User: My target is the probable 5-hydroxyisourate hydrolase R09H10.3 from Rhabditomorpha: MNKFSLFFALTATLMTITESAVPTASISAHVLDISGGSPAGGVQILAYIQQNDDWTKIGSEFTQDNGRVDWVSPDFTLIPGTYRLVYITEPYYKAKNVESFYPYVEVVFNIRDATQHYHVPLTLSPWGYSTYRGS

The starting design is a nanobody: QVQLVESGGALVQPGGSLRLSCAASGFTFSSSDMSWYRQAPGKEREWVAAIQKINDFLSYEDSVKGRFTISRDDARNTVYLQMNSLKPEDTAVYYCARADKYEGRQYLYWGQGTQVTVSS

In silico complex, binder last:
């Protein structure tokens, strides 16, 4: 669809302003249980932003069956700052009757450009984990 | 139709004060998160301050902290930016922004901007 088609439609013009003016911004997460090669559903993820050396809670979401959370803080508008995600991993393994080393896992990261999407995956096993900035 | 109209930009001396206003329409203002951005000549648009509904959360970019105050008046559908102790580096076009969430995505809507110039 070319620009002239979008400009011609009045309601499409209003929707085009919405779509063309603002990139999607969020923090998504994914938990992959690498001990079984499967997503980890039902894992609680707590989200915090740092203010004046304190942590302010901004969200609490559970991973879906596919191990994902599309937005860890759906009621919070993304802004630049230092964020902390707390993956409450112990109950997940307890429900599987598996001992795990971690009561939870924390990941702290900086966001400078709050107009972008950030993905924070956790590859998890009972005795190890890794994280990185995903896509 | 979402509309954001900024006003109050002016030429001021260093150390001066301005109050910017952003009149909003076309959405439920009282339930919306609002913010201010600014864009200096030749620079990327940058975030300045936010006022969010969750926990009455207020936040400021480090260089304006203590000098700028964001506030809102839900009865007038207006967000404000009180700017004190202005510096030449605060010279920019200031934009009001509203965040909207749709299908698990966050979108920002912008006004047309208002020019603030801090010059001796």
């Amino acid at each position: 669809m070319n620009k002239f088609s979008l400009f011609f439609a009045l309601t499409a013009t209003l929707m085009t302003i919405t779509e063309s003016a603002v990139p999607t911004a969020s923090i998504s997460a994914h938990v992959l249980d690498i001990s079984g090669g499967s997503p980890a559903g039902g894992v609680q993820i707590l989200a915090y932003i740092q203010q004046n050396d304190d942590w302010t809670k901004i969200g609490s979401e559970f991973t879906q069956d596919n191990g994902r959370v599309d937005w860890v803080s759906p009621d919070f508008t993304l802004i630049p700052g230092t964020y902390r995600l707390v993956y409450i991993t112990e109950p997940y393994y307890k429900a599987k009757n598996v001992e795990s080393f971690y009561p939870y896992v924390e990941v702290v990261f900086n966001i400078r450009d709050a107009t972008q999407h950030y993905h924070v995956p956790l590859t998890l096993s009972p005795w190890g984990y890794s994280t990185y900035r995903g896509s | 139709q979402v509309q954001l109209v900024e006003s109050g930009g002016a030429l001021v001396q260093p150390g001066g004060s301005l109050r910017l206003s952003c009149a909003a329409s076309g959405f439920t203002f009282s339930s919306s998160d609002m913010s201010w951005y600014r864009q200096a000549p030749g620079k990327e648009r940058e975030w300045v301050a936010a006022i969010q509904k969750i926990n009455d959360f207020l936040s400021y970019e480090d260089s304006v902290k203590g000098r700028f105050t964001i506030s809102r008046d839900d009865a007038r559908n207006t967000v404000y930016l009180q700017m004190n102790s202005l510096k030449p580096e605060d010279t920019a076009v200031y934009y009001c922004a509203r965040a909207d969430k749709y299908e698990g995505r966050q979108y920002l809507y912008w006004g047309q901007g208002t020019q603030v110039t801090v010059s001796s």

How does it sit?

Expert: Numbering runs sequentially along each chain, not by an antibody scheme. In CDR2, F57 lies against target I49, Q51, T56, F76 and I79. Binder D33, Q52 and A99 surround target T77, while framework W47 covers target I79 and P80. In CDR3, Q106 pairs backbones with target A25. All structures and binding effects here are computed predictions rather than measurements.

User: What do I54L and Y107R do together?

Expert: I54 only grazes target I58, D75 and F76, as Y107 does target V22 and T24. Predicted binding is improved, and this mutant becomes the working design. L54 packs against target I58 and F76, and R107 reaches target A21. Leucine may fit that hydrophobic patch better, though either swap could be responsible.

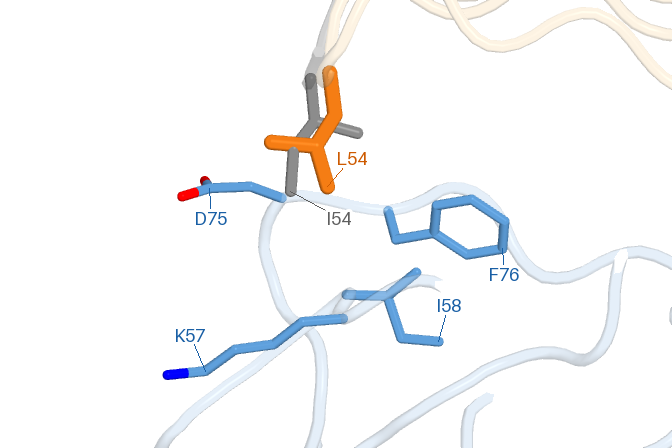
I54L, with the old side chain gray, the new one orange, and target K57, I58, D75 and F76 blue. In every panel, a dashed line is a polar contact in that particular model; the text counts only contacts that most of the models share.

User: What about L58Y?

Expert: L58 in CDR2 hydrogen-bonds to target Q51 through its backbone. Predicted binding is essentially unchanged, so leucine stays. Tyrosine makes the same bond, which probably depends little on the side chain.

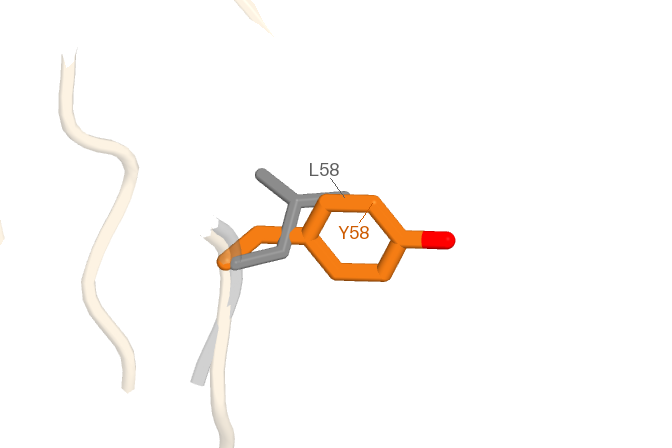
L58Y, with no target residue near enough to draw.

User: And Q52I?

Expert: Q52 touches target F76 and T77, hydrogen-bonding to the latter's backbone. Predicted affinity rises, and the swap is kept. I52 retains both neighbours and adds target I79, while binder D33 takes up the backbone bond. A nonpolar side chain seems to suit this largely greasy surface.

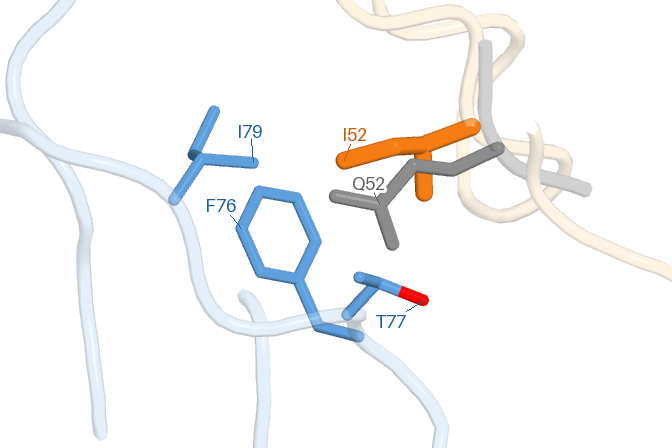
Q52I beside target F76, T77 and I79.

User: How does F57M with Q106T fare?

Expert: F57 spans the patch around target I49 and F76. Q106 contacts target A25, W71, T77 and L78, bonding to the backbones of A25 and L78. The pair is predicted to destabilize the complex greatly. M57 loses target I79, and T106 keeps only the backbone pairing, probably being too short for the rest. Either loss could matter.

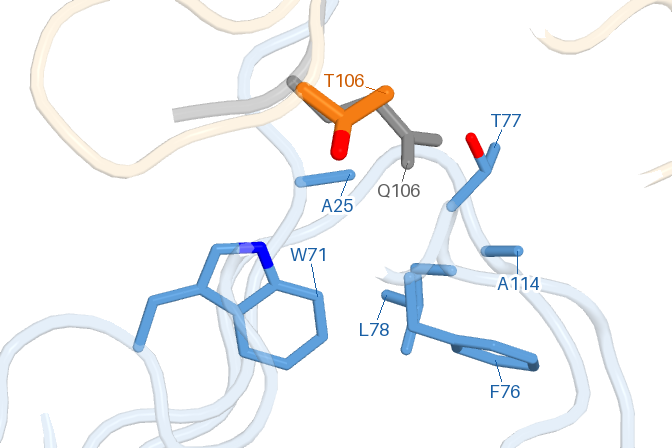
Q106T among target A25, W71, T77 and L78.

User: What happens with A50F and L58H?

Expert: A50 in CDR2 brushes target I79, and L58 has its backbone bond to target Q51. Predicted binding is sharply reduced. No reliable pose emerges, so contacts cannot explain it. Crowding by a bulky ring in alanine's place is one possibility.

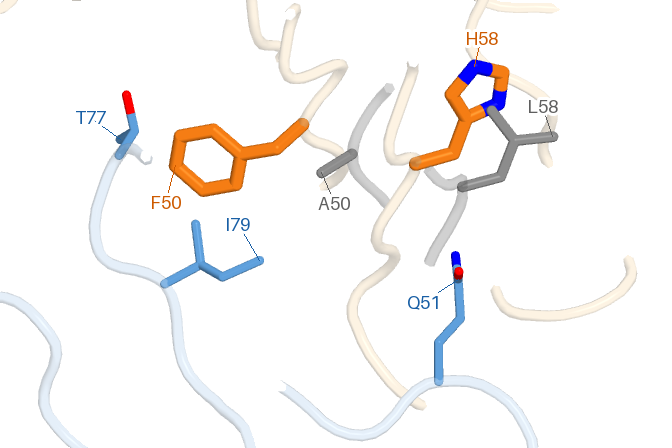
A50F and L58H with target Q51, T77 and I79.

User: And R105T with Q106R, in CDR3?

Expert: R105 rests on target T24, while Q106 bridges target A25 and L78. Predicted affinity falls steeply. T105 hardly reaches the target, and R106 bonds to target T24 and P74 in place of A25 and L78. The loop appears to shift, trading away its original anchoring.

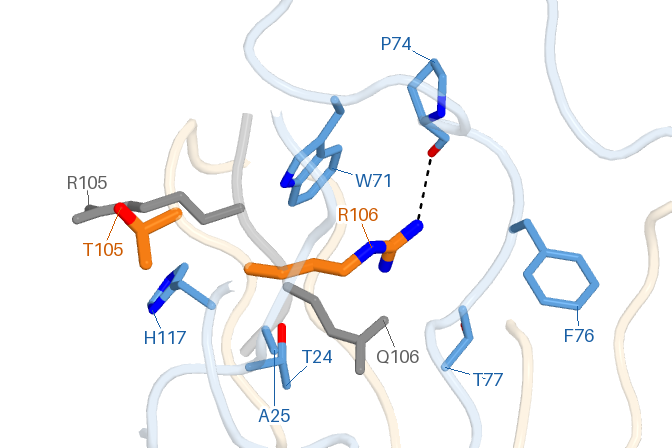
R105T and Q106R near target T24, A25, W71 and P74.

User: What about D33T plus L58I?

Expert: D33 in CDR1 hydrogen-bonds to both the side chain and backbone of target T77, and L58 bonds to target Q51. Predicted binding is greatly reduced, with no dependable pose to inspect. Threonine may be unable to replace aspartate's carboxylate, but this mutant does not separate the swaps.

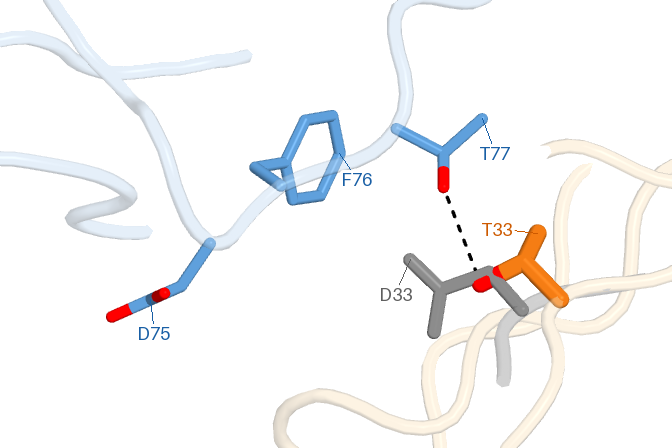
D33T beside target D75, F76 and T77.

User: What do S59R and R105S give?

Expert: S59 in CDR2 skims target I79, and R105 lies on target T24. There is a large fall in predicted affinity. R59 packs against target I79 and bonds to the target Q50 backbone, while S105 still touches target T24. Binder R107 leaves target V22, but these contacts hardly explain so large a drop.

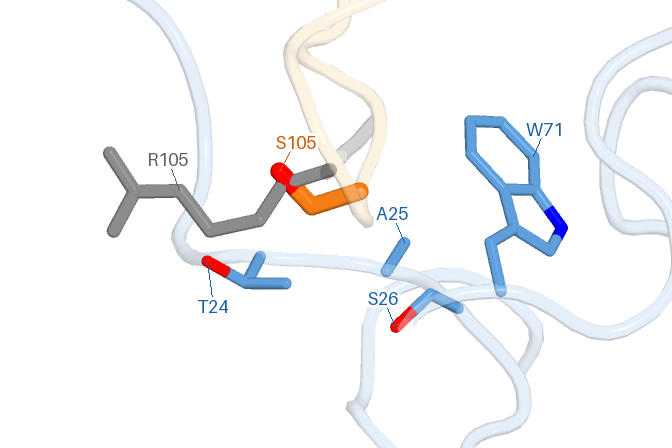
R105S near target T24, A25, S26 and W71.

User: And L54G with R107P?

Expert: L54 sits on target I58 and F76, and R107 on target V22. These swaps are predicted to destabilize the complex severely, and the binder's placement becomes uncertain. Glycine removes a hydrophobic side chain and proline restricts the backbone, so either is a plausible cause.

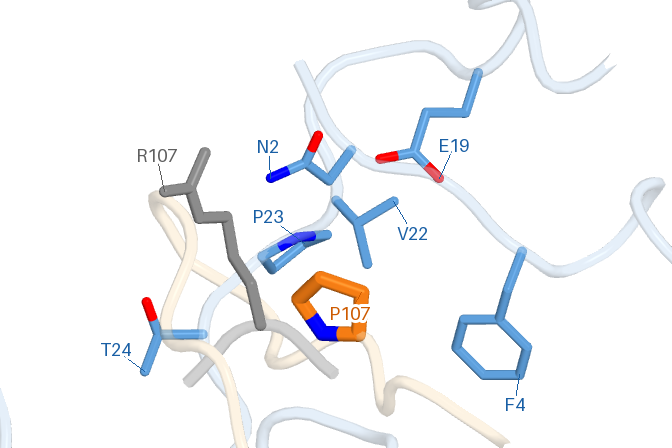
R107P with target E19, V22, P23 and T24.

User: How about L54Y and Q106V?

Expert: L54 covers that same patch, and Q106 extends to target L78. Predicted binding is strongly reduced. Y54 keeps leucine's partners and adds target D75, whereas V106 retains only target W71 and the backbone pairing. Losing glutamine's reach seems the likelier cause, though it is not isolated.

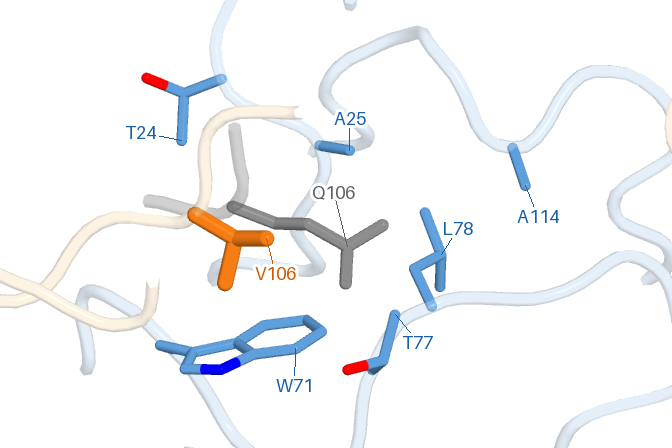
Q106V among target A25, W71, T77 and L78.

User: What does L58I do alone?

Expert: Leucine's contact is its backbone bond to target Q51. Predicted affinity stays about level, and the working design stands. Isoleucine preserves the bond, which points to D33T as the main problem in the earlier pair.

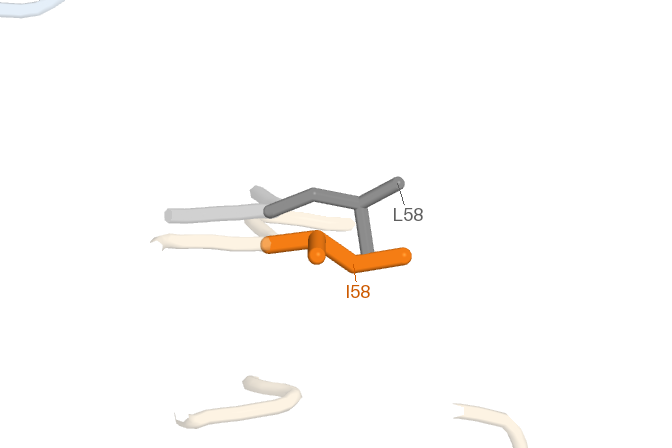
L58I, with no target residue within drawing range.

User: And Q106P alone?

Expert: Q106 bonds to target A25 and L78 and leans on target W71 and T77. Predicted affinity falls sharply. P106 touches target T24 and W71 but makes neither bond, probably because proline lacks both a backbone NH and a side-chain amide.

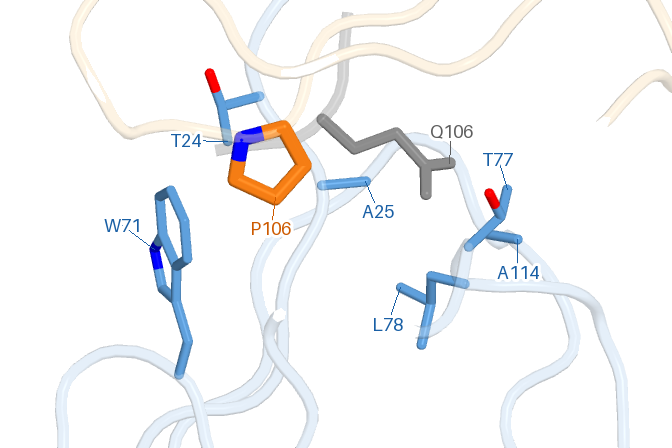
Q106P near target T24, A25, W71 and L78.

User: What about D56N?

Expert: D56 in CDR2 has no lasting contact with the target. Predicted binding is about unchanged, and the swap is not kept. N56 makes none either, suggesting that this charge matters little.

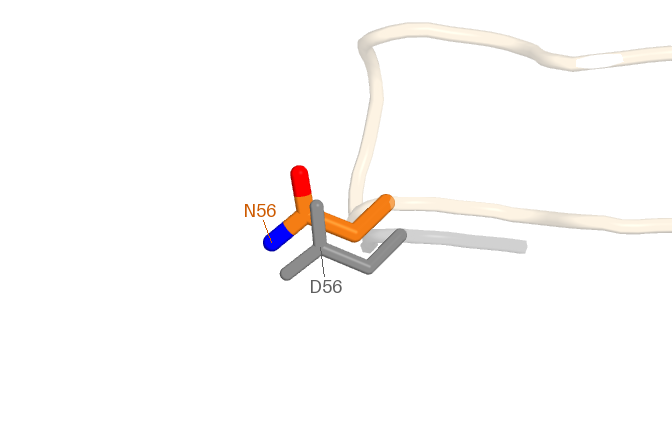
D56N, with no target residue close enough to show.

User: What happens with Y102S and Y109N?

Expert: Neither CDR3 tyrosine touches the target consistently. The mutant is predicted to stabilize the complex and becomes the working design. The new residues make no steady contact either, so there is no direct explanation. Binder K101 gains a hydrogen bond to target T77 as binder D33 loses its bond to that residue's backbone, so the loops may settle differently.

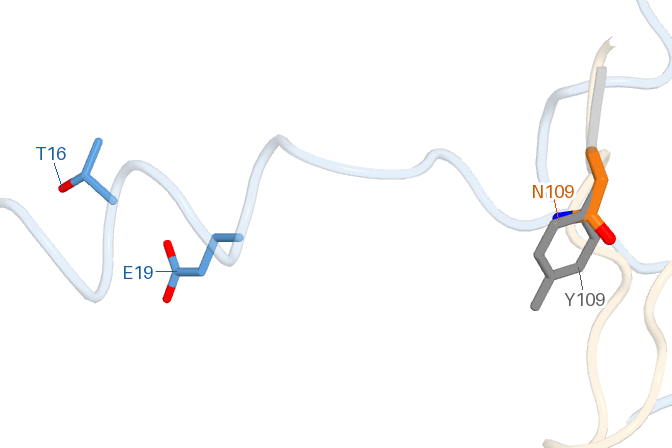
Y109N with target T16 and E19.

User: And L54I with S59R?

Expert: L54 now contacts target I58, D75 and F76, while S59 grazes target Q51 and I79. Predicted binding is greatly reduced. I54 holds only target F76, R59 again bonds to target Q50, and binder L58 loses its backbone bond. Both mutants carrying R59 fare badly, making it suspect, though neither tests it alone.

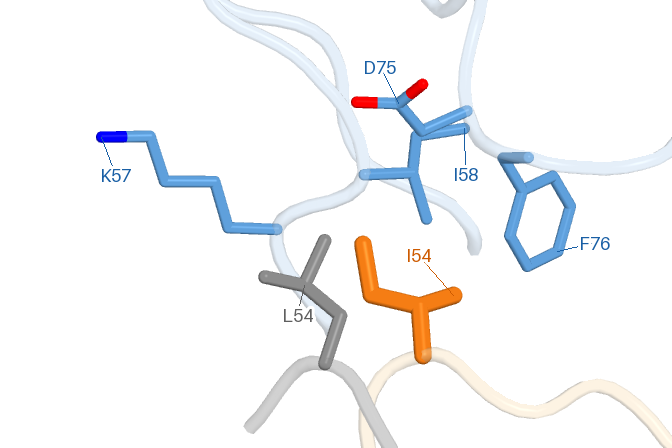
L54I beside target K57, I58, D75 and F76.

User: How do N55D and F57L fare?

Expert: N55 in CDR2 bonds to the target K57 backbone, and F57 covers target I49, Q51, T56 and F76. Predicted affinity falls a long way. D55 loses the bond, and L57 reaches only target Q51. Aspartate's lack of a side-chain donor and leucine's smaller surface may both contribute.

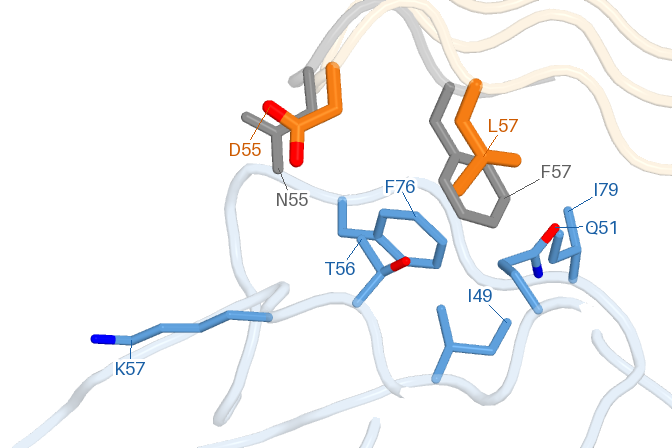
N55D and F57L near target I49, Q51, T56, K57 and F76.

User: What about F57M alone?

Expert: F57 has those same neighbours. Predicted binding is reduced, though less than when Q106T accompanies the swap. M57 touches the same target residues, so the difference may lie in a flat, rigid ring fitting more snugly than a flexible chain.

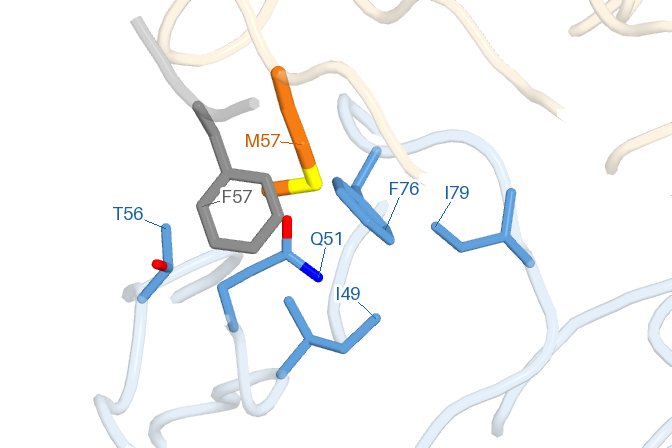
F57M among target I49, Q51, T56, F76 and I79.

User: Which design is best overall?

Expert: The one carrying Q52I, I54L, Y102S, Y107R and Y109N, with a confidently modelled interface and predicted binding much improved over the start: QVQLVESGGALVQPGGSLRLSCAASGFTFSSSDMSWYRQAPGKEREWVAAIIKLNDFLSYEDSVKGRFTISRDDARNTVYLQMNSLKPEDTAVYYCARADKSEGRQRLNWGQGTQVTVSS

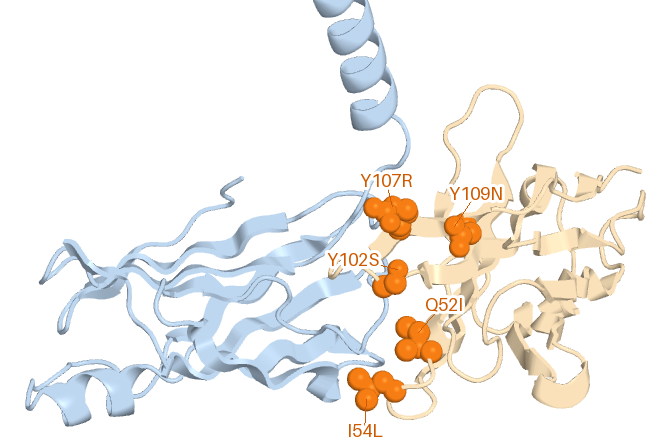
The whole final complex, with the target pale blue, the binder pale orange and changed side chains as orange spheres.

User: What does this target want from a binder?

Expert: The predictions favor hydrophobic cover around target F76, supplied by binder I52, L54 and an aromatic F57, with W47 on target I79 and P80. They also favor well-placed polar groups: D33 and K101 at target T77, probably N55 at the target K57 backbone, and Q106 linking target A25 and L78. In CDR3, the preferred design has arginines at 105 and 107 and small polar residues at 102 and 109, though none is tested singly.

Binder positions 56 and 58 tolerate the single swaps tried. The predictions argue against replacing Q106 or F57 and, less directly, D33. On the weaker evidence of paired swaps, they also discourage bulk at binder position 50, glycine at 54, arginine at 59 and proline at 107.